# Designing an antibody Fv against a Variovorax HTH merR-type domain-containing protein

The target is an HTH merR-type domain-containing protein from Variovorax, possibly a single domain of it: MQHSEAQRQRITTALTSSRVATHQKLRPNGASTLCGVSKATLLRWEKQREDFPKPARPTPRVTLYDRDRLLAFIEAVQGVPA

The starting Fv, with heavy chain (HC) and light chain (LC) each numbered sequentially: VH: QVQLQESGPGLVKPSETLSLTCTVSGGSIRQPFISWGWIRQPPGKGLEWIGSIHFDGNTYYNPSLKSRVTISVDTSKNQFSLKMNSMTAADTAVYYCARLRLVVLRGRGRSYSIIVDYWGQGTLVTVSS VL: QSALTQPPSVSGAPGQRVAISCTGSSADIGAGKYVHWYQQLPRTAPKLLIYGNNKRPSGVPDRFSGSQSGTSASLVITGLQPEDEADYFCQSYDGDNFILVFGTGTKVTVL

Modelled complex:
């Protein structure tokens, strides 16, 4: 049975994808800059907008926004240039 | 549709401060995913980005000009402004205000860039005695 | 930080094809960065012509096209028309430093 080799290939692929995806997390200053709004507005959107991607809080002092999810949110709200 | 109009003096003496204002009409200056910028063009030459501002006050400057440039926003007047100190003849140019827009792009994943999607008419600023 | 390099001028007869290059460092154009193009008709402000390397905003004729490879981008005008006589600028964005960088500009002359 090649289950262990197939499992190792899936794990290797997942780890490689994770390591190739640099700049996927933004701290509040970076998210504020990307979205063109204040950090207070980001917190307000988190509370009030169901379509806003929730940040991760791995510790009480750290807030991390997923860059790809923020870009998806921006794309959905903004549309394309006319 | 958004329109941008520069206002300010067309003549500035050497060593003095340039002060320009851009009035935004046809839309609010309070727009997420937008920044408001200044770009200049010396006569017969190319374009140089000076700096930009979000409506919440965050600013970004061309490193070569940063020491003498201040950009500000007055959301109650739907305006943003440029001050540039220590003007010299090399600063003679047409000055444009501009709307800078984030665009989401797809390449090897979801990515982005910034474009200028609206420009003012431009105002010539001459630095001369 | 540096300007992107473009030829100062190119020319073509009506109906012909012209190409404008835009060359930067790997920090300017390479590494997944995008190039945008602006047309500046005489005595007017620039206008967005191509964005995201190859996308045309509404109202831009399909004779204008763009591409990017390596540290270089290209704007191509096919079926050149007298009204295409203008200055053309490329632009990139350095997201790490939040800097807009313009090209040196290319004058297109229609013979």
């Amino acid at each position: 049975m090649q289950h262990s080799e197939a499992q190792r290939q899936r794990i290797t692929t997942a780890l490689t994808s994770s390591r190739v995806a640099t700049h996927q997390k933004l701290r509040p200053n970076g998210a504020s800059t990307l979205c063109g709004v204040s950090k207070a507005t980001l917190l307000r959107w988190e509370k009030q907008r169901e379509d806003f991607p929730k940040p991760a809080r791995p510790t009480p002092r750290v807030t991390l926004y997923d860059r790809d999810r923020l870009l998806a949110f921006i794309e959905a709200v903004q549309g394309v240039p006319a | 549709q958004v329109q941008l109009q520069e206002s300010g003096p067309g003549l500035v003496k050497p060593s003095e401060t340039l002060s320009l204002t851009c009035t935004v009409s046809g839309g609010s200056i309070r727009q997420p995913f937008i920044s408001w910028g200044w770009i200049r063009q010396p006569p017969g030459k190319g374009l140089e980005w000076i700096g930009s501002i979000h409506f919440d006050g965050n600013t970004y400057y061309n490193p070569s000009l940063k020491s003498r440039v201040t950009i500000s926003v007055d959301t109650s007047k739907n305006q943003f402004s440029l001050k540039m100190n220590s003007m010299t003849a090399a600063d003679t140019a047409v000055y444009y205000c501009a709307r800078l827009r984030l665009v989401v792009l797809r390449g090897r994943g979801r990515s982005y860039s910034i474009i200028v999607d609206y420009w003012g008419q431009g105002t010539l600023v001459t630095v001369s005695s | 930080q540096s300007a992107l390099t473009q030829p100062p001028s190119v020319s073509g007869a009506p109906g012909q094809r012209v190409a404008i290059s835009c060359t930067g460092s790997s920090a300017d154009i390479g590494a997944g960065k995008y190039v945008h193009w602006y047309q500046q008709l005489p005595r007017t402000a620039p206008k967005l012509l191509i964005y995201g390397n190859n996308k045309r905003p509404s109202g831009v004729p399909d004779r204008f096209s763009g591409s990017q490879s390596g540290t270089s981008a290209s704007l191509v005008i096919t079926g050149l028309q007298p009204e295409d006589e203008a200055d053309y600028f490329c632009q990139s964005y350095d997201g790490d430093n939040f800097i807009l960088v313009f090209g040196t500009g290319t004058k297109v002359t229609v013979l």

All structures and outcomes below are model predictions, and none has been tested by experiment.

## CDR-H2 and CDR-H1

The first variant carries HC H54F, and its predicted binding is about the same as that of the starting design. H54 lies against target T33 and G36, whereas the phenylalanine keeps only G36. Nearby HC D56 also loses its contacts with target V37 and S38, including a hydrogen bond to the S38 backbone. These losses bring no clear penalty, and the starting design remains the running best.

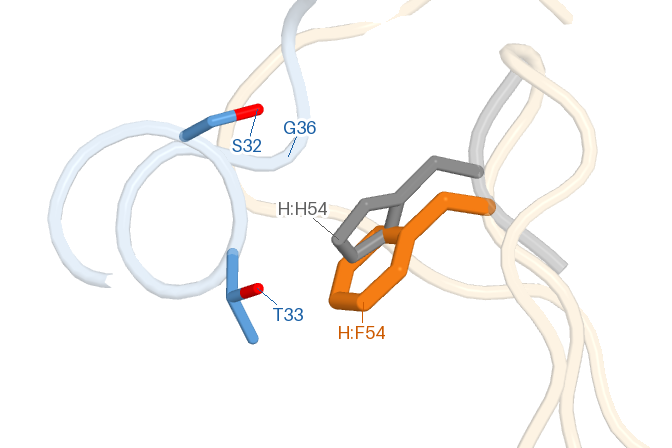
HC H54F beside target S32, T33 and G36, with the old side chain in gray, the new one in orange and target residues in blue. Throughout, dashed lines are the polar contacts of just the one model drawn; the text goes by what most predictions agree on, which may be fewer bonds.

Against the target, the HC F33P/H54T/F55G variant is predicted to perform worse than the running best. F33 in CDR-H1 forms a backbone-to-backbone hydrogen bond with target C35 and nestles among C35, W45, F73, I74, V77 and Q78. Proline, which has no backbone NH, loses that bond and reaches only C35, I74 and Q78. In CDR-H2, T54 gives up target T33 and G55 gives up V37. New hydrogen bonds from HC D56 and N58 to target T41 and S32 apparently cannot compensate, and the mutations are dropped.

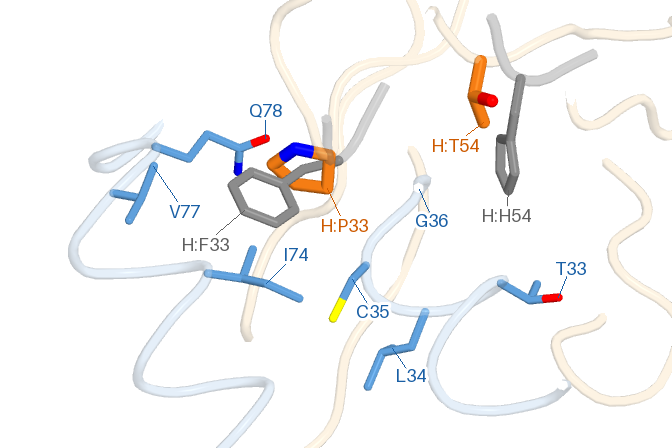
HC F33P and H54T with target T33 to G36, I74, V77 and Q78.

Combining HC F33L, Y60S and L102I is likely a large setback. The model cannot place this variant reliably, so only the original contacts can guide us. Y60 hydrogen-bonds to target T33, and L102 in CDR-H3 touches L34 and I74 while its backbone bonds to Q78. Shortening Y60, moving the branch point of L102 and removing the F33 ring could each disturb the fit. None is kept.

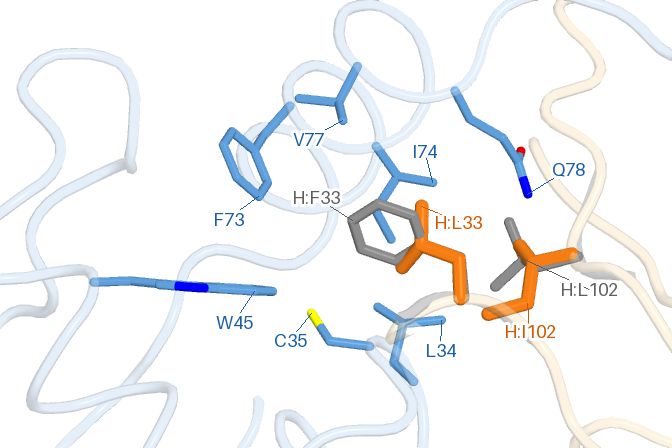
HC F33L and L102I, overlaid on the earlier pose, near target L34, C35, W45, I74 and Q78.

## CDR-H3 and the hydrophobic patch

With HC R110Y, predicted binding improves on the running best. The arginine in CDR-H3 forms salt bridges with target D68 and E75 and touches L71 and A72. Tyrosine gives up the salt bridges, lies against D68, L71 and A72, and gains a backbone hydrogen bond to target R67. Exposed salt bridges often contribute little because water competes for the charges, so a ring covering this helix may be worth more. This variant becomes the running best.

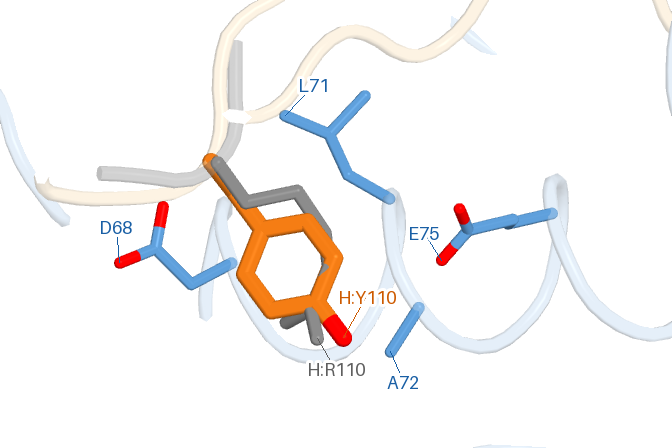
HC R110Y beside target D68, L71, A72 and E75.

The HC F33I/S111M variant is expected to perform far worse than the running best. It yields no dependable model of the complex. S111 in CDR-H3 only grazes target R67 and L71, so it has little contact to lose, although methionine adds bulk. Isoleucine may fill the F33 site poorly, but the two effects cannot be separated. Both mutations are discarded.

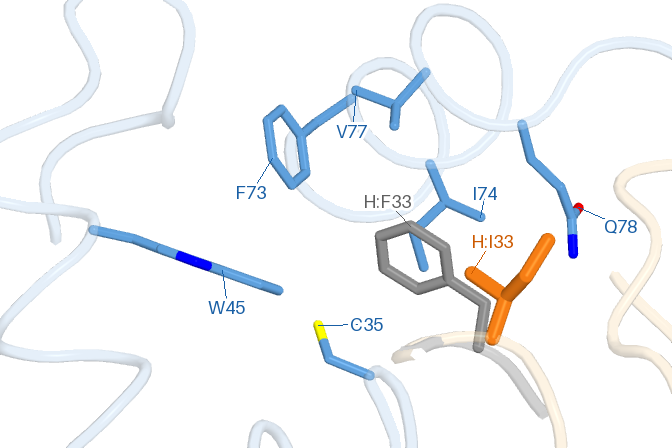
HC F33I, overlaid on the earlier pose, among target C35, W45, F73, I74, V77 and Q78.

The combination HC P32I/R101S/L102N is likely a major setback. Its position on the target is uncertain. In the running best, P32 rests against target W45, and R101 in CDR-H3 hydrogen-bonds to backbone just past the target's last helix. Serine probably cannot reach as far, and asparagine puts a polar group where L102 meets hydrophobic target L34 and I74. The running best stands.

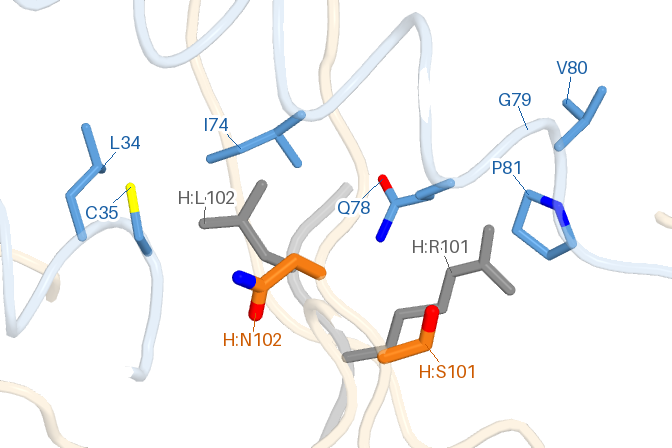
HC L102N and R101S with target L34, I74 and Q78 to P81.

## The light chain and the target's C-terminal end

When LC G32M and P57L are introduced together, modelled binding improves. Position 32 in CDR-L1 makes no persistent target contact as either residue. In CDR-L2, P57 only brushes the target's terminal A82, whereas leucine settles against it. This added nonpolar contact is a plausible explanation, though neither mutation is tested alone. Both pass into the new running best.

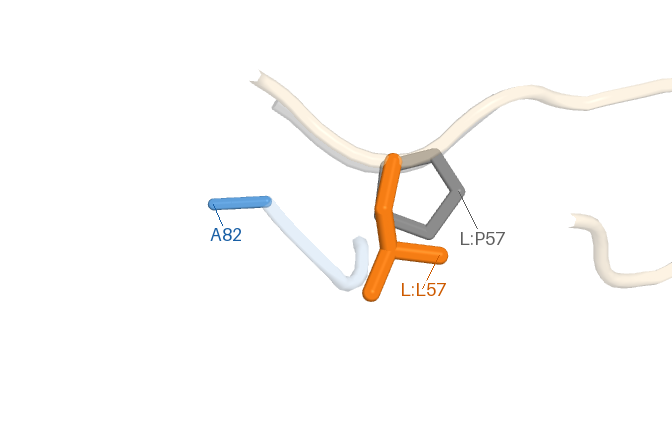
LC P57L beside target A82, with the previous binder overlaid on the new pose.

Against the target, HC F33W with R101Y is predicted to fare worse than the running best. Tryptophan preserves the backbone bond to target C35 but loses the close packing with C35 and F73. R101 bonds to the backbone of target Q78 and G79, and tyrosine retains only the G79 bond. HC F55, L102 and V103 also lose contacts, while HC P32 gains target V37, suggesting that the bulkier rings shift the fit. Neither mutation is kept.

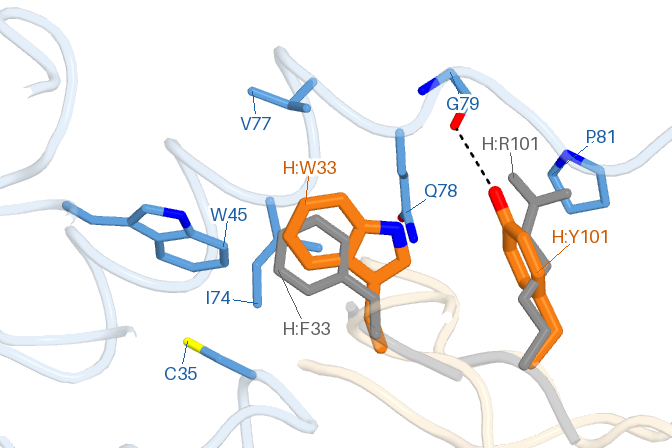
HC F33W and R101Y with target C35, W45, I74, V77, Q78, G79 and P81.

Pairing HC H54F with S111D is likely a large step backward. No reliable binding arrangement emerges. H54 touches target T33 and G36, while S111 only skims L71. Since H54F alone was neutral in the starting design, the aspartate or the combination may be responsible, but the contacts do not explain the loss. The pair is set aside.

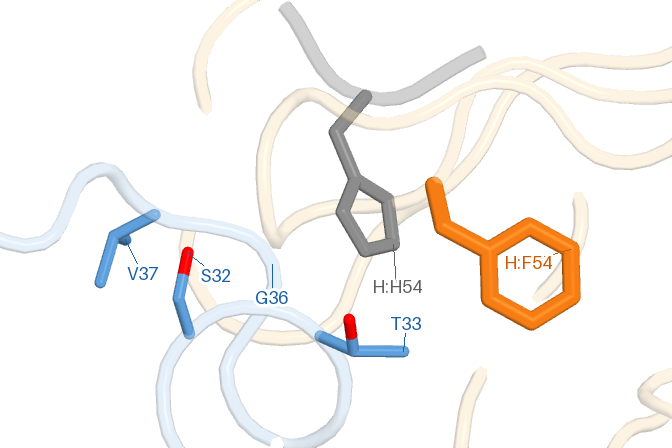
HC H54F, overlaid on the earlier pose, near target S32, T33, G36 and V37.

With HC F33Y, R101I and I115L, predicted binding deteriorates sharply. Y33 keeps most of the phenylalanine's contacts but loses target Q78. I101 has no polar side-chain group for the backbone of target Q78 and G79, and it touches only P81. L115 in CDR-H3 meets P81 just as isoleucine does. HC L102 and V104 both lose target I74, so loosening around the helix may contribute. The running best is retained.

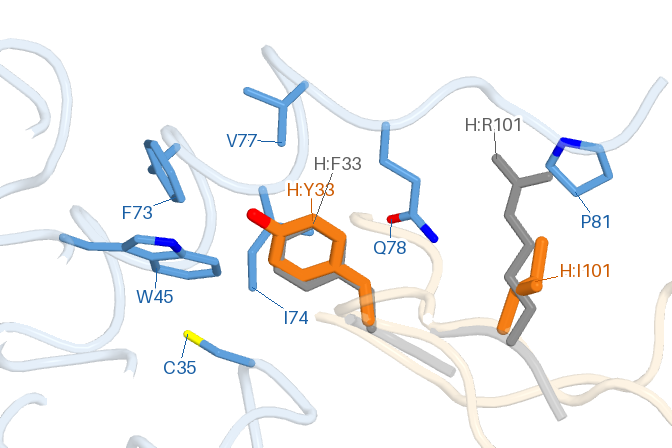
HC F33Y and R101I with target C35, W45, F73, I74, V77, Q78 and P81.

The LC I99V variant is predicted to perform on par with the running best. Neither side chain at this CDR-L3 position makes lasting contact with the target, which probably explains why removing one carbon matters so little. The mutation is not carried forward.

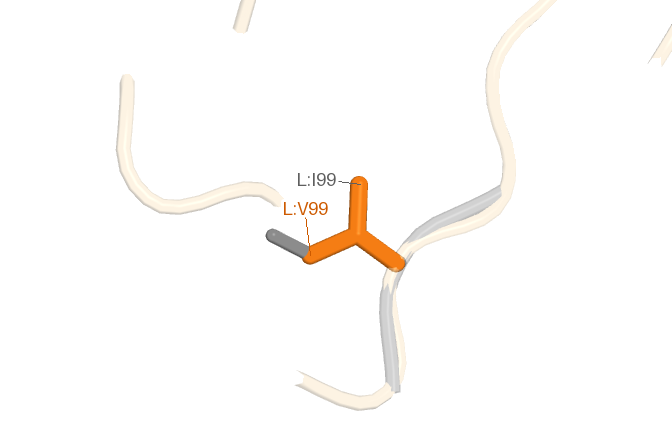
LC I99V, with the previous binder overlaid on the new pose and no target residue near enough to draw.

## The heavy-chain loops from helix to rim

HC F33H, F55L and R106L together are likely a severe setback. The model finds no convincing placement for this variant. Histidine brings a smaller, more polar ring to the largely hydrophobic F33 site, F55L alters the contact with target V37, and leucine cannot replace the salt bridge from R106 in CDR-H3 to target E75. Any of these could contribute, and all are dropped.

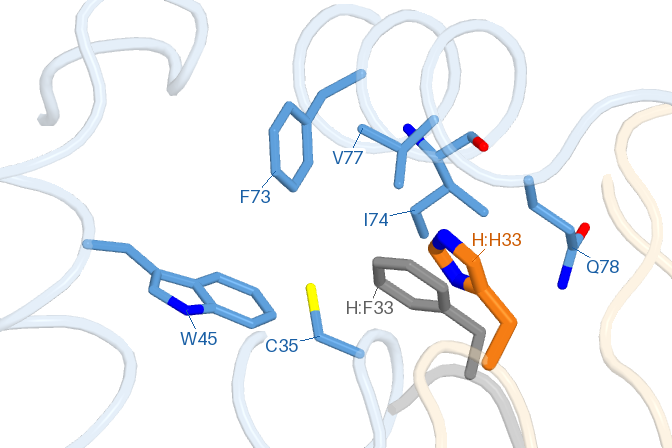
HC F33H, overlaid on the earlier pose, among target C35, W45, F73, I74, V77 and Q78.

For HC R101L alone, computed binding deteriorates. Leucine still touches target Q78 but loses P81 and the hydrogen bonds to the backbone of Q78 and G79. Carbonyl groups at a helix's C-terminal end are good partners for a long, positively charged donor. That would explain this result and fits the poorer variants carrying serine, tyrosine or isoleucine here. R101 stays.

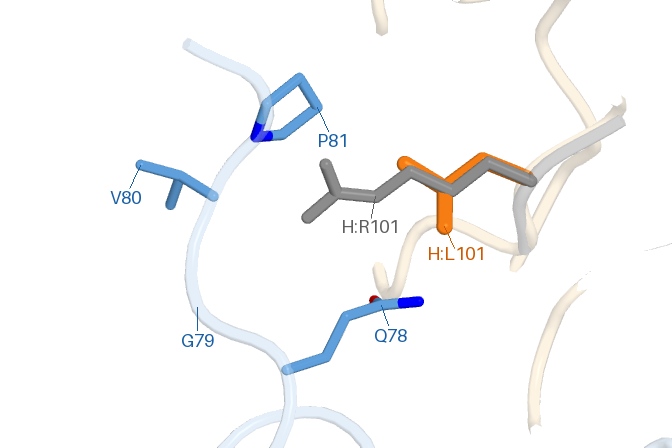
HC R101L beside target Q78, G79, V80 and P81.

Against the target, the HC V104A variant is expected to perform far worse than the running best. Valine in CDR-H3 fits against target L71, I74 and E75 along one helix face. Alanine retains L71 and E75 but no longer reaches I74. Removing just two methyl groups probably leaves a costly gap in the hydrophobic packing, so V104 is retained.

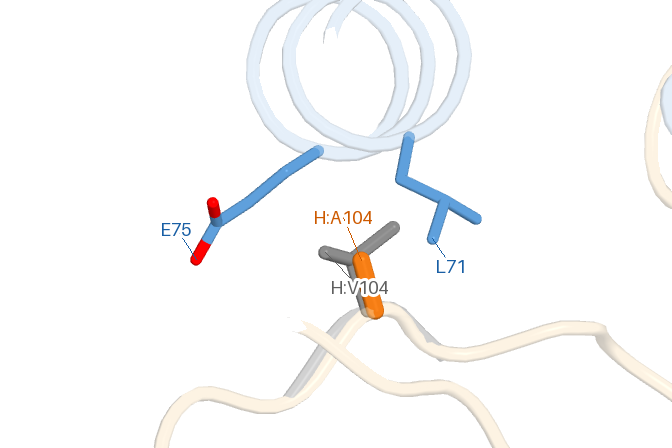
HC V104A beside target L71 and E75, with the previous binder overlaid on the new pose.

Combining HC H54F, D56S and S111D is likely an improvement. F54 touches both target T33 and G36. S56 stays against target S38 without the aspartate's hydrogen bond, and D111 gains a salt bridge with target R67. This variant differs from the much poorer H54F/S111D pair only by D56S, so serine makes the difference in this setting. A smaller, uncharged neighbor may accommodate F54 better, consistent with D56 losing its contacts under H54F alone. All three mutations are kept.

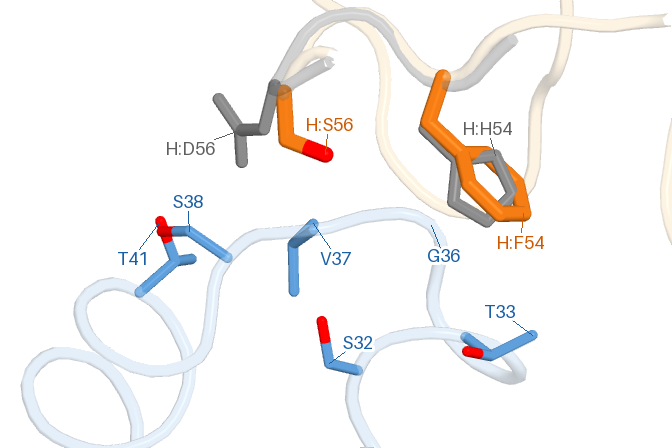
HC H54F and D56S with target S32, T33, G36, V37, S38 and T41.

## The whole interface

The best design overall carries HC H54F, D56S, R110Y and S111D with LC G32M and P57L. Its interface is modelled with confidence, and it is predicted to bind far better than the starting design.

Its sequence is: VH: QVQLQESGPGLVKPSETLSLTCTVSGGSIRQPFISWGWIRQPPGKGLEWIGSIFFSGNTYYNPSLKSRVTISVDTSKNQFSLKMNSMTAADTAVYYCARLRLVVLRGRGYDYSIIVDYWGQGTLVTVSS VL: QSALTQPPSVSGAPGQRVAISCTGSSADIGAMKYVHWYQQLPRTAPKLLIYGNNKRLSGVPDRFSGSQSGTSASLVITGLQPEDEADYFCQSYDGDNFILVFGTGTKVTVL

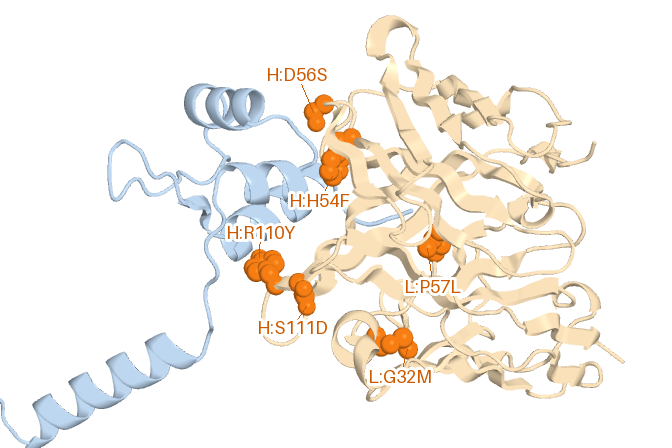
The final complex, with the target in pale blue, the binder in pale orange and side chains that differ from the start as orange spheres.

The predictions favor a hydrophobic center, with HC F33 among target C35, W45, F73, I74 and V77, and HC L102 and V104 against target I74. Valine at 104 is strongly preferred to alanine. Every variant replacing F33 fares worse, although each also carries other mutations.

Around this center, the predictions favor arginine at HC 101 for the backbone of target Q78 and G79, and tyrosine at HC 110 over L71 and A72. The best design also pairs HC R106 with target E75 and HC D111 with R67, sets HC Y60 against T33, and brings LC L57 to A82, though none of these is tested alone. The changes to avoid are shrinking or reshaping the central side chains, removing the hydrogen-bonding reach of HC R101, and combining HC F54 and D111 while position 56 remains aspartate.